# Nanobody mutations against baculoviral IAP repeat-containing protein 5

The target was baculoviral IAP repeat-containing protein 5.

Target sequence: MDLLPEHDSMFWKIGRLKTFEDWPFQSSDNSCNPEKMAAAGFFAVGGKEEPDLVECFICSKQLDGWDPDDDPWDEHVKHHSECFFISLGKPDETSWTVYELFDLFKKYAIKECTRKLNKAIAKAKEESIRLVHEIPHIYKGLRKNSKYQS

Starting nanobody, numbered sequentially along the chain: EVQLVESGGGVVQPGGSLRLSCAASGFTISFKRMYWYRQAAGIERELIAAIDYAGITEYVDSVKGRFTISRDNSENTMYLQMNSLRAEDTGLYYCARLRLRDFPEKPKDGDFHSWGQGTLVTVSS

In silico complex, binder last:
Amino acid sequence: MDLLPEHDSMFWKIGRLKTFEDWPFQSSDNSCNPEKMAAAGFFAVGGKEEPDLVECFICSKQLDGWDPDDDPWDEHVKHHSECFFISLGKPDETSWTVYELFDLFKKYAIKECTRKLNKAIAKAKEESIRLVHEIPHIYKGLRKNSKYQS
Amino acid sequence: EVQLVESGGGVVQPGGSLRLSCAASGFTISFKRMYWYRQAAGIERELIAAIDYAGITEYVDSVKGRFTISRDNSENTMYLQMNSLRAEDTGLYYCARLRLRDFPEKPKDGDFHSWGQGTLVTVSS
């Protein structure tokens, strides 16, 4: 609880900004340029295959289908006004109170922990299926069989 | 304000060719992933081709090698070149673009910001 997020993490605007290398709308004339996208809480998650796919660092909302004249803050409000980051209404990190910073950090940390746990659970399920399929004889007992659902 | 207008449909014999056009207004097509759909009578609209911001194209298996999607950014127009037409290609052809939407839901009719009115293609002897 006492550790602040890494400087290059998605918690900070500067970390989110670095994810927009393949973003289609790079011009400062675009309403949805990388600077404004990051300020609205978004980071790019689609890589080269889905270059306009973004996710919010707090509410996990994922959006695609951007136009260059879309305002990322307004669209975030429109698509998920209940997002804590949006409801706070402070895109400028330097304006956060200490309480706001730690409330945001708590929500971010829960999101990141949940994501890592779900990834580990999915990997464990994959390995369990492989082990059951590949080495069933290791767990053979008298009447025990490892024949579970496929 | 945002509009898509399809044209170029008509009646053609099997093995023939048609070129469909999708004229866009109110947005710049080079900034959007664009789609072609078709709808036969009594059937749901089906995706047939797509082109992304980088010009990368995708096609369903039934039209691969026969249909080519392209765009002319100076005319703000997308095209579908249809060759070796078959009776099963008969239907109403639509161009579409996605609106800003929640991902990862598969696109639904409501996810498309602008449907055109369609252009009818009839392949008959």
């Amino acid at each position: 609880m006492d550790l602040l997020p890494e400087h290059d993490s998605m918690f900070w605007k500067i970390g989110r900004l670095k994810t927009f290398e393949d973003w289609p709308f790079q011009s400062s004339d675009n309403s949805c340029n990388p600077e404004k996208m990051a300020a609205a809480g978004f980071f790019a998650v689609g890589g080269k295959e889905e270059p306009d796919l973004v996710e919010c660092f707090i509410c996990s909302k994922q959006l695609d289908g951007w136009d260059p004249d879309d305002d990322p803050w307004d669209e975030h409000v429109k698509h998920h006004s209940e997002c804590f980051f949006i409801s706070l209404g402070k895109p400028d990190e330097t304006s956060w109170t200490v309480y706001e910073l730690f409330d945001l950090f708590k929500k971010y940390a829960i999101k990141e922990c949940t994501r890592k746990l779900n990834k580990a659970i999915a990997k464990a399920k994959e390995e369990s299926i492989r082990l059951v399929h590949e080495i069933p004889h290791i767990y053979k007992g008298l009447r025990k069989n490892s024949k579970y659902q496929s | 304000e945002v509009q898509l207008v399809e044209s170029g449909g008509g009646v053609v014999q099997p093995g023939g060719s048609l070129r469909l056009s999708c004229a866009a207004s109110g947005f710049t097509i080079s900034f959007k992933r664009m789609y072609w759909y078709r709808q036969a009578a009594g059937i749901e609209r089906e995706l047939i081709a797509a082109i992304d911001y980088a010009g990368i194209t995708e096609y369903v298996d039934s039209v691969k090698g026969r249909f080519t999607i392209s765009r002319d950014n100076s005319e703000n127009t997308m095209y579908l070149q249809m060759n070796s037409l078959r009776a099963e290609d008969t239907g109403l052809y639509y161009c579409a673009r996605l609106r800003l939407r929640d991902f990862p839901e598969k696109p639904k009719d409501g996810d498309f910001h602008s449907w055109g009115q369609g252009t009818l293609v009839t392949v008959s002897s």

All structures and binding effects described here were predicted by computation, and none was measured.

## Candidate 1

Phe103Tyr changed a binder CDR3 residue that lay against target Leu53, Gln62 and Asp64 and shared a backbone hydrogen bond with Gln62. The candidate was expected to be a stronger binder than the starting design and became the parent, the design to be mutated next.

Tyrosine kept those contacts and also reached target Glu50, hydrogen-bonding to it. The hydroxyl probably helped by engaging a carboxylate while preserving the ring's fit.

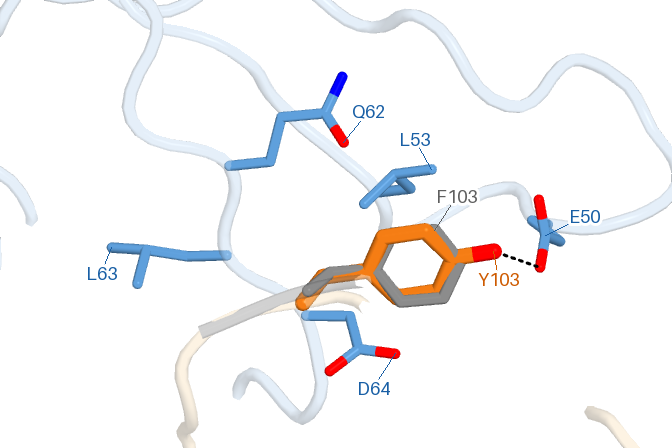
Phe103Tyr, with the old side chain gray, the new one orange, and target Glu50, Leu53, Gln62 and Asp64 blue. Each close-up shows one of several predicted models, with close polar atoms joined by dashes; the text follows the consensus of the predictions, so the two can differ.

## Candidate 2

Phe31Leu, Tyr53Ile, Ile56Arg and Glu105Ser came together. In CDR1, Phe31 rested on target Phe25. In CDR2, Tyr53 touched target Pro24, Pro51 and Asp52, hydrogen-bonding to the last. Binder Ile56 (CDR2) and Glu105 (CDR3) had no lasting contacts. Expected to be a stronger binder, this candidate became the parent.

Leu31 still met target Phe25, Ile53 retained only packing against Pro51 and Asp52, and Ser105 remained unengaged. Arg56 gained a salt bridge to target Glu49 and a hydrogen bond to its backbone. That pairing plausibly suited the acidic loop, but no mutation could be credited individually.

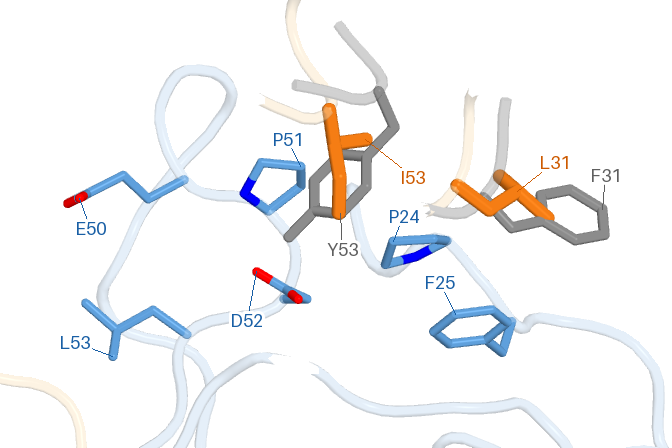
Tyr53Ile and Phe31Leu beside target Pro24, Phe25, Pro51 and Asp52.

## Candidate 3

Arg33Lys, Arg56Ser, Leu98Ile and Asp102Glu spanned all three CDRs. Binder Arg33 formed salt bridges with target Asp52 and Asp64, Arg56 with Glu49, and Asp102 with Lys61, while Leu98 grazed target Asp64 and Gly65. The candidate was expected to bind about as well as the parent, which was retained.

Lys33 and Ser56 made no persistent contacts, Ile98 brushed Gly65, and Glu102 kept the Lys61 bridge. The two arginines' salt bridges therefore seemed dispensable, although opposing effects could have cancelled.

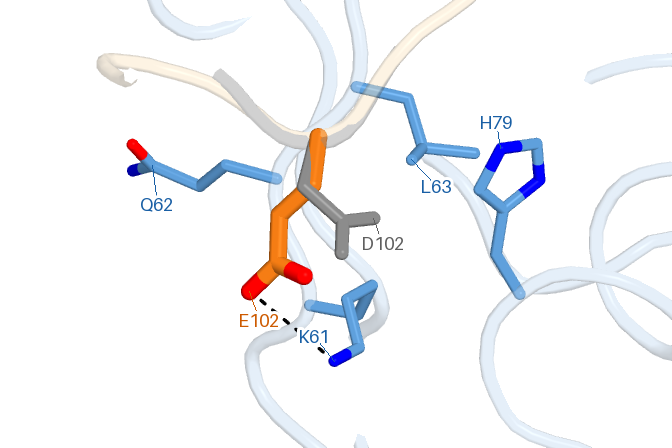
Asp102Glu near target Lys61, Gln62, Leu63 and His79.

## Candidate 4

Lys32Arg altered a CDR1 lysine that hydrogen-bonded to the backbone of target Gly65 and Trp66 and paired with Asp67. A weaker binder was expected, so Lys32 stayed.

Arginine lay against Asp67 and kept the salt bridge, but lost the bonds to the backbone. Lysine's compact ammonium group apparently fitted this loop better than a broad guanidinium group.

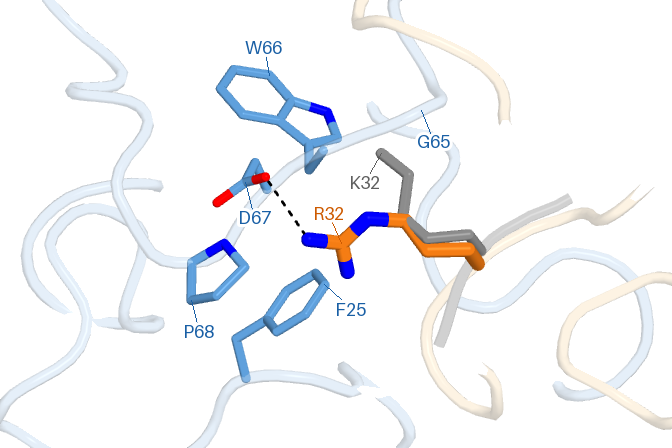
Lys32Arg beside target Gly65, Trp66 and Asp67.

## Candidate 5

Tyr103Met replaced the CDR3 ring that hydrogen-bonded to target Glu50 and sat against Leu53, Gln62 and Asp64. This candidate was expected to be a much weaker binder and was dropped.

Methionine could not be placed reliably, so contacts offered no explanation. A flexible chain may have been a poor substitute for the rigid ring.

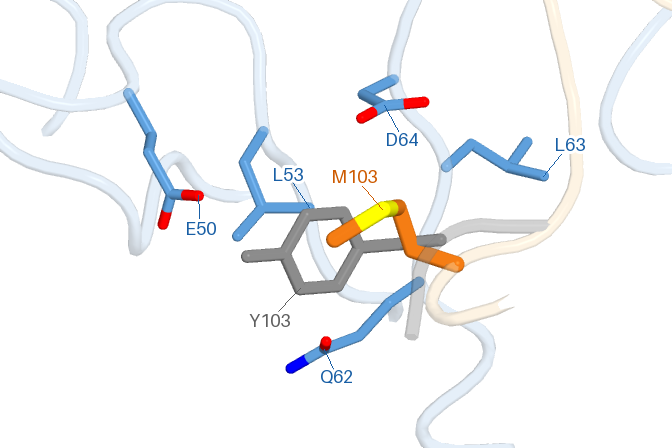
Tyr103Met with target Glu50, Leu53, Gln62 and Asp64.

## Candidate 6

Tyr103His put a smaller ring at the same site, where tyrosine reached from target Leu53 to Glu50. The result was expected to be a weaker binder, and the parent stood.

Histidine kept the contacts with Leu53, Gln62 and Asp64 and added a hydrogen bond to Asp64, but lost Glu50. The new bond apparently did not make up for the shorter reach.

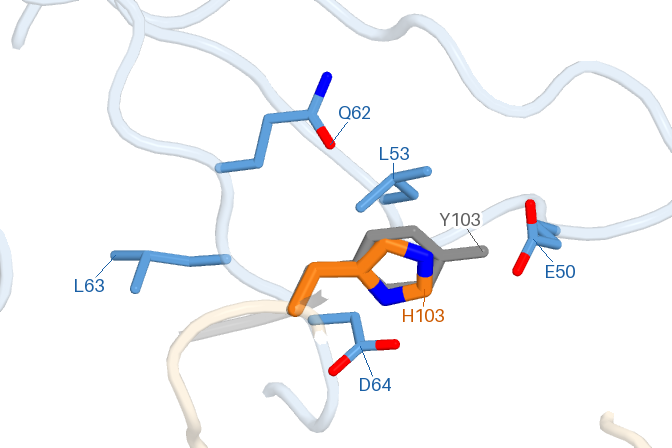
Tyr103His among target Glu50, Leu53, Gln62 and Asp64.

## Candidate 7

Tyr103Ile exchanged the ring and its Glu50-bonding hydroxyl for a branched aliphatic group. A much weaker binder was expected, and tyrosine was kept.

Isoleucine touched target Leu53, Gln62, Leu63 and Asp64 and preserved the backbone bond. The Glu50 contact disappeared, as did binder Arg33's bridges to target Asp52 and Asp64. Candidate 3 had lost those bridges without net cost, so an awkward fit of the branched side chain seemed the likelier cause.

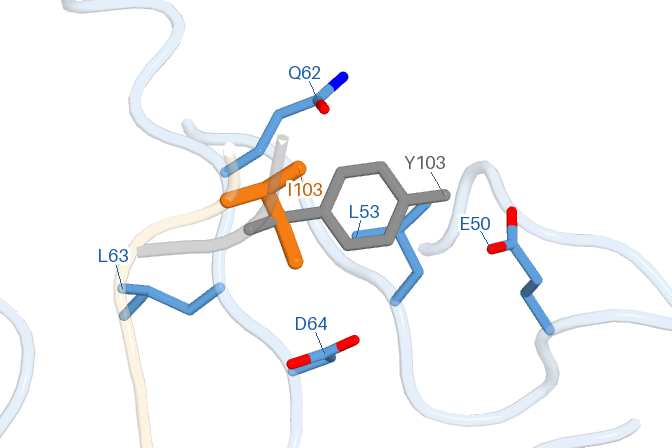
Tyr103Ile with target Glu50, Leu53, Gln62, Leu63 and Asp64.

## Candidate 8

Asp52Ser changed the binder's own Asp52, a CDR2 residue in marginal contact with target Glu49. The candidate was expected to be a stronger binder and became the parent.

Serine's contact with Glu49 was equally faint, so no new interaction explained the gain. Removing a negative charge beside an acidic target loop may have eased repulsion.

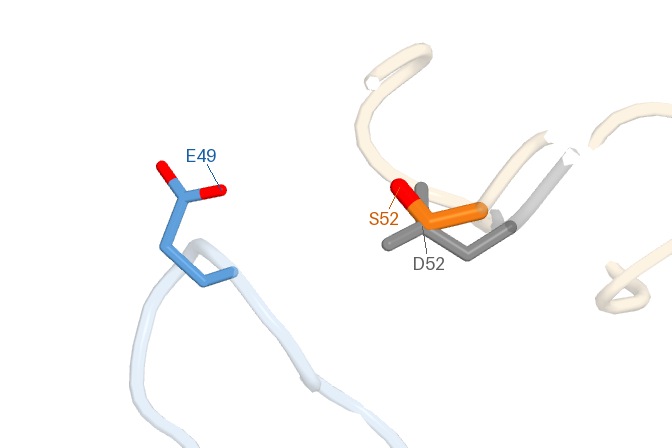
Binder Asp52Ser near target Glu49.

## Candidate 9

Arg33Lys in CDR1 accompanied Arg97His, Arg101Gly and Tyr103Pro in CDR3. In this parent, Arg33 paired with target Glu50, Arg97 with Asp67 and Arg101 with Asp64, while Tyr103 bonded to Glu50 and the Gln62 backbone. The combination was expected to be a weaker binder and was set aside.

Those salt bridges vanished, although Gly101 kept a backbone bond to Asp64. Proline, which lacks an amide hydrogen, touched target Leu53 and Gln62 without tyrosine's hydrogen bonds. Binder Leu100 also lost its backbone bond to target Gly65. Poorer charge matching and backbone pairing could both have contributed.

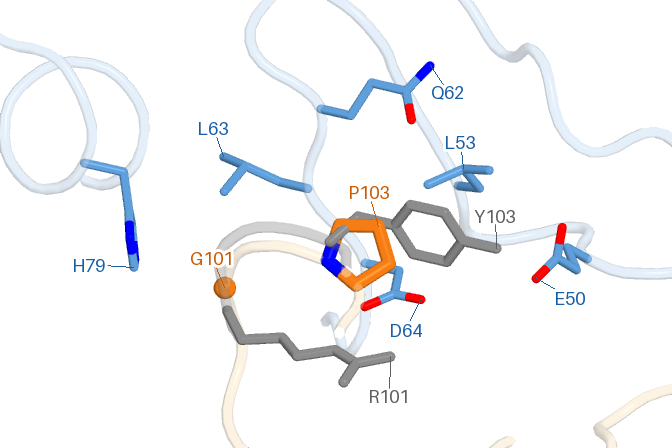
Tyr103Pro and Arg101Gly near target Glu50, Leu53, Gln62 and Asp64.

## Candidate 10

Asp102Glu, now alone, lengthened the CDR3 acid paired with target Lys61. Predicted binding was about unchanged, and the parent kept aspartate.

Glutamate maintained both the packing and the salt bridge, suggesting that the flexible lysine could accommodate either length.

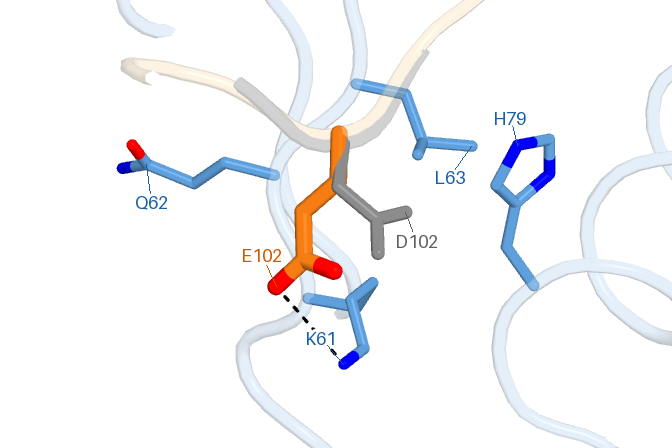
Asp102Glu alongside target Lys61, Gln62 and His79.

## Candidate 11

Tyr103Asn placed a small amide where the ring covered target Leu53, Gln62 and Asp64 and bonded to Glu50. Expected to be a weaker binder, it was not carried forward.

Asparagine retained only the backbone bond to Gln62, so lost side-chain contacts probably mattered. It still fared better than methionine or isoleucine had against their parent, hinting that this partly acidic site tolerated polar replacements more readily.

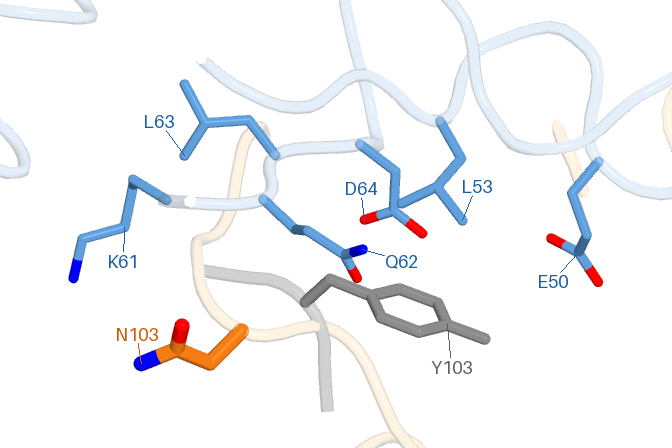
Tyr103Asn beside target Glu50, Leu53, Gln62 and Asp64.

## Candidate 12

Arg99Thr shortened a CDR3 residue that only skimmed target Asp64 and Gly65. Neither a stronger nor a weaker binder was expected, and the parent remained.

Threonine skimmed the same residues. With no salt bridge to lose, this position seemed to contribute little through its side chain.

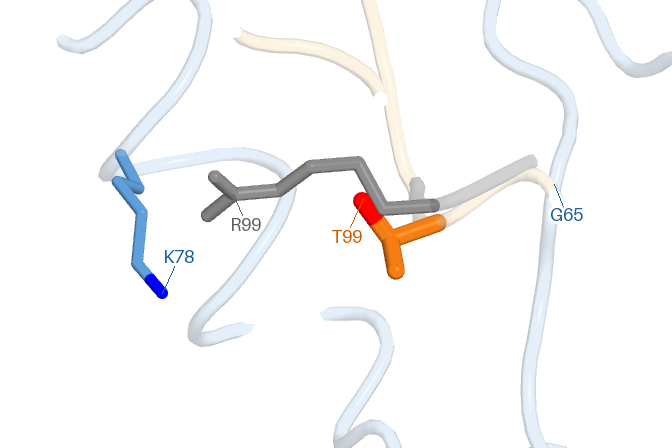
Arg99Thr near target Gly65 and Lys78.

## Candidate 13

Arg101Lys changed a CDR3 residue that held target Asp64 through packing, a salt bridge and a backbone hydrogen bond. The candidate was expected to be a weaker binder, so arginine stayed.

Lysine preserved both polar interactions but lost the packing, and neighbouring binder Asp102 no longer rested against target Lys61. Arginine's broader surface probably supplied something that charge alone could not.

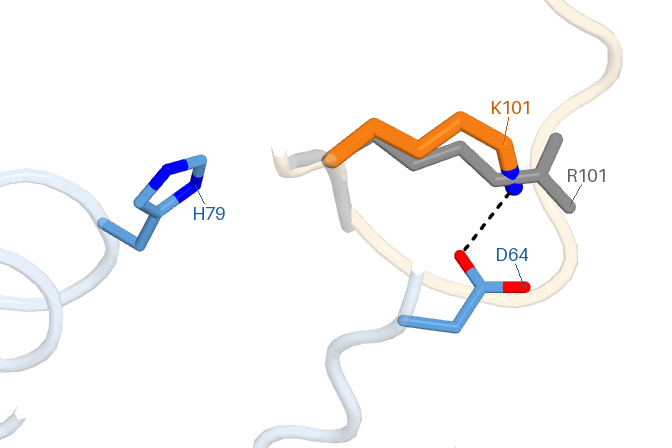
Arg101Lys with target Asp64 and His79.

## Candidate 14

Ala54Tyr enlarged a CDR2 residue tucked against target Glu49. This was expected to be a much weaker binder and was discarded.

Tyrosine lost the Glu49 contact, instead touching target Pro51 and hydrogen-bonding to the backbone of target Asp22. Those contacts did not explain so large a drop, though the ring may have been too bulky for alanine's place.

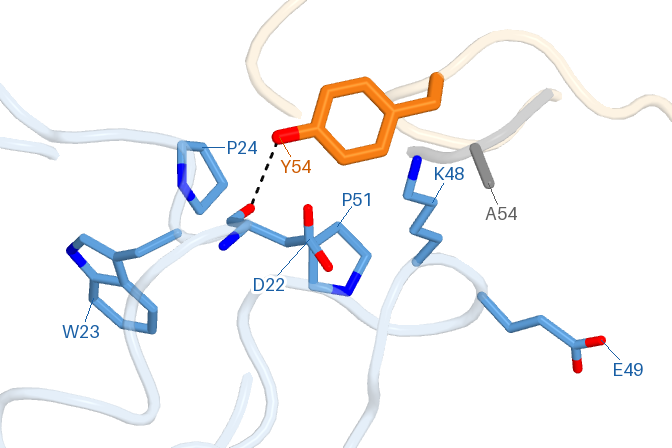
Ala54Tyr among target Asp22, Glu49 and Pro51.

## Candidate 15

Leu100Lys introduced a charge where the CDR3 leucine lay against target Gly65, Trp66 and Glu75, with a backbone bond to Gly65. A weaker binder was expected, and leucine was retained.

Lysine kept the backbone bond, touched target Leu63, Trp66, Glu75 and His79, and formed a salt bridge with Asp70. The cost of partly burying a charge beside tryptophan may have outweighed that bridge.

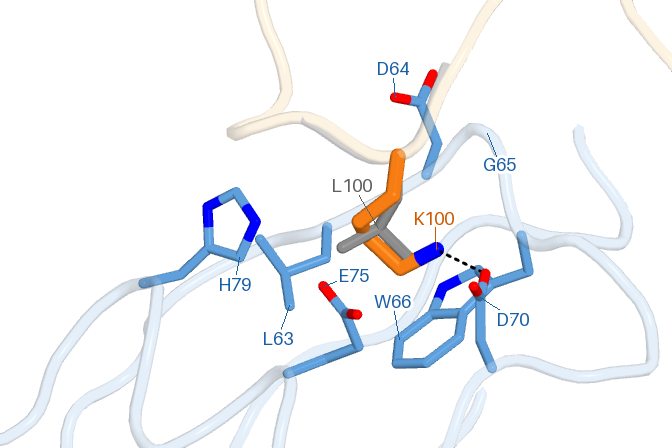
Leu100Lys with target Leu63, Trp66, Asp70, Glu75 and His79.

## The resulting design

Candidate 8 was the best overall, carrying Phe31Leu, Asp52Ser, Tyr53Ile, Ile56Arg, Phe103Tyr and Glu105Ser. It was expected to be a much stronger binder than the starting nanobody, with moderate confidence in the modelled interface.

Final sequence: EVQLVESGGGVVQPGGSLRLSCAASGFTISLKRMYWYRQAAGIERELIAAISIAGRTEYVDSVKGRFTISRDNSENTMYLQMNSLRAEDTGLYYCARLRLRDYPSKPKDGDFHSWGQGTLVTVSS

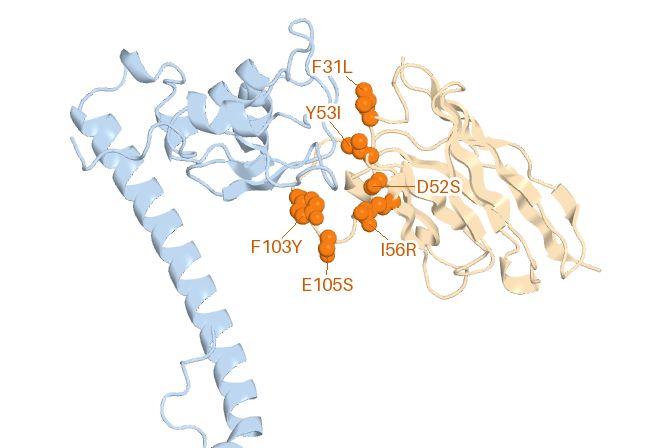
The whole final complex, with the target pale blue, the binder pale orange, and side chains differing from the start as orange spheres.

## What the predictions favored

The predictions favored a CDR3 whose backbone at positions 100, 101 and 103 paired with target Gly65, Asp64 and Gln62, respectively. The preferred side chains were a hydrophobic leucine at 100 against target Trp66, arginine at 101 against Asp64, and tyrosine at 103, combining flat packing with a hydrogen bond to Glu50. Either acid served at 102, opposite target Lys61.

Around this core, the favored binder complemented the target's acidic loops: Lys32 and Arg97 paired with Asp67, while a neutral Ser52, a small Ala54 and Arg56 faced Glu49. Binder Leu31 and Ile53 supplied nonpolar contacts to target Phe25 and Pro51, although they, like Arg56 and Arg97, were never tested alone.

The predictions argued against bulk at binder position 54, an acid at 52, lysine at 100, and replacing Tyr103, especially with methionine or isoleucine. Even exchanging lysine and arginine at 32 or 101 weakened predicted binding, suggesting that these sites needed a particular shape as well as a positive charge.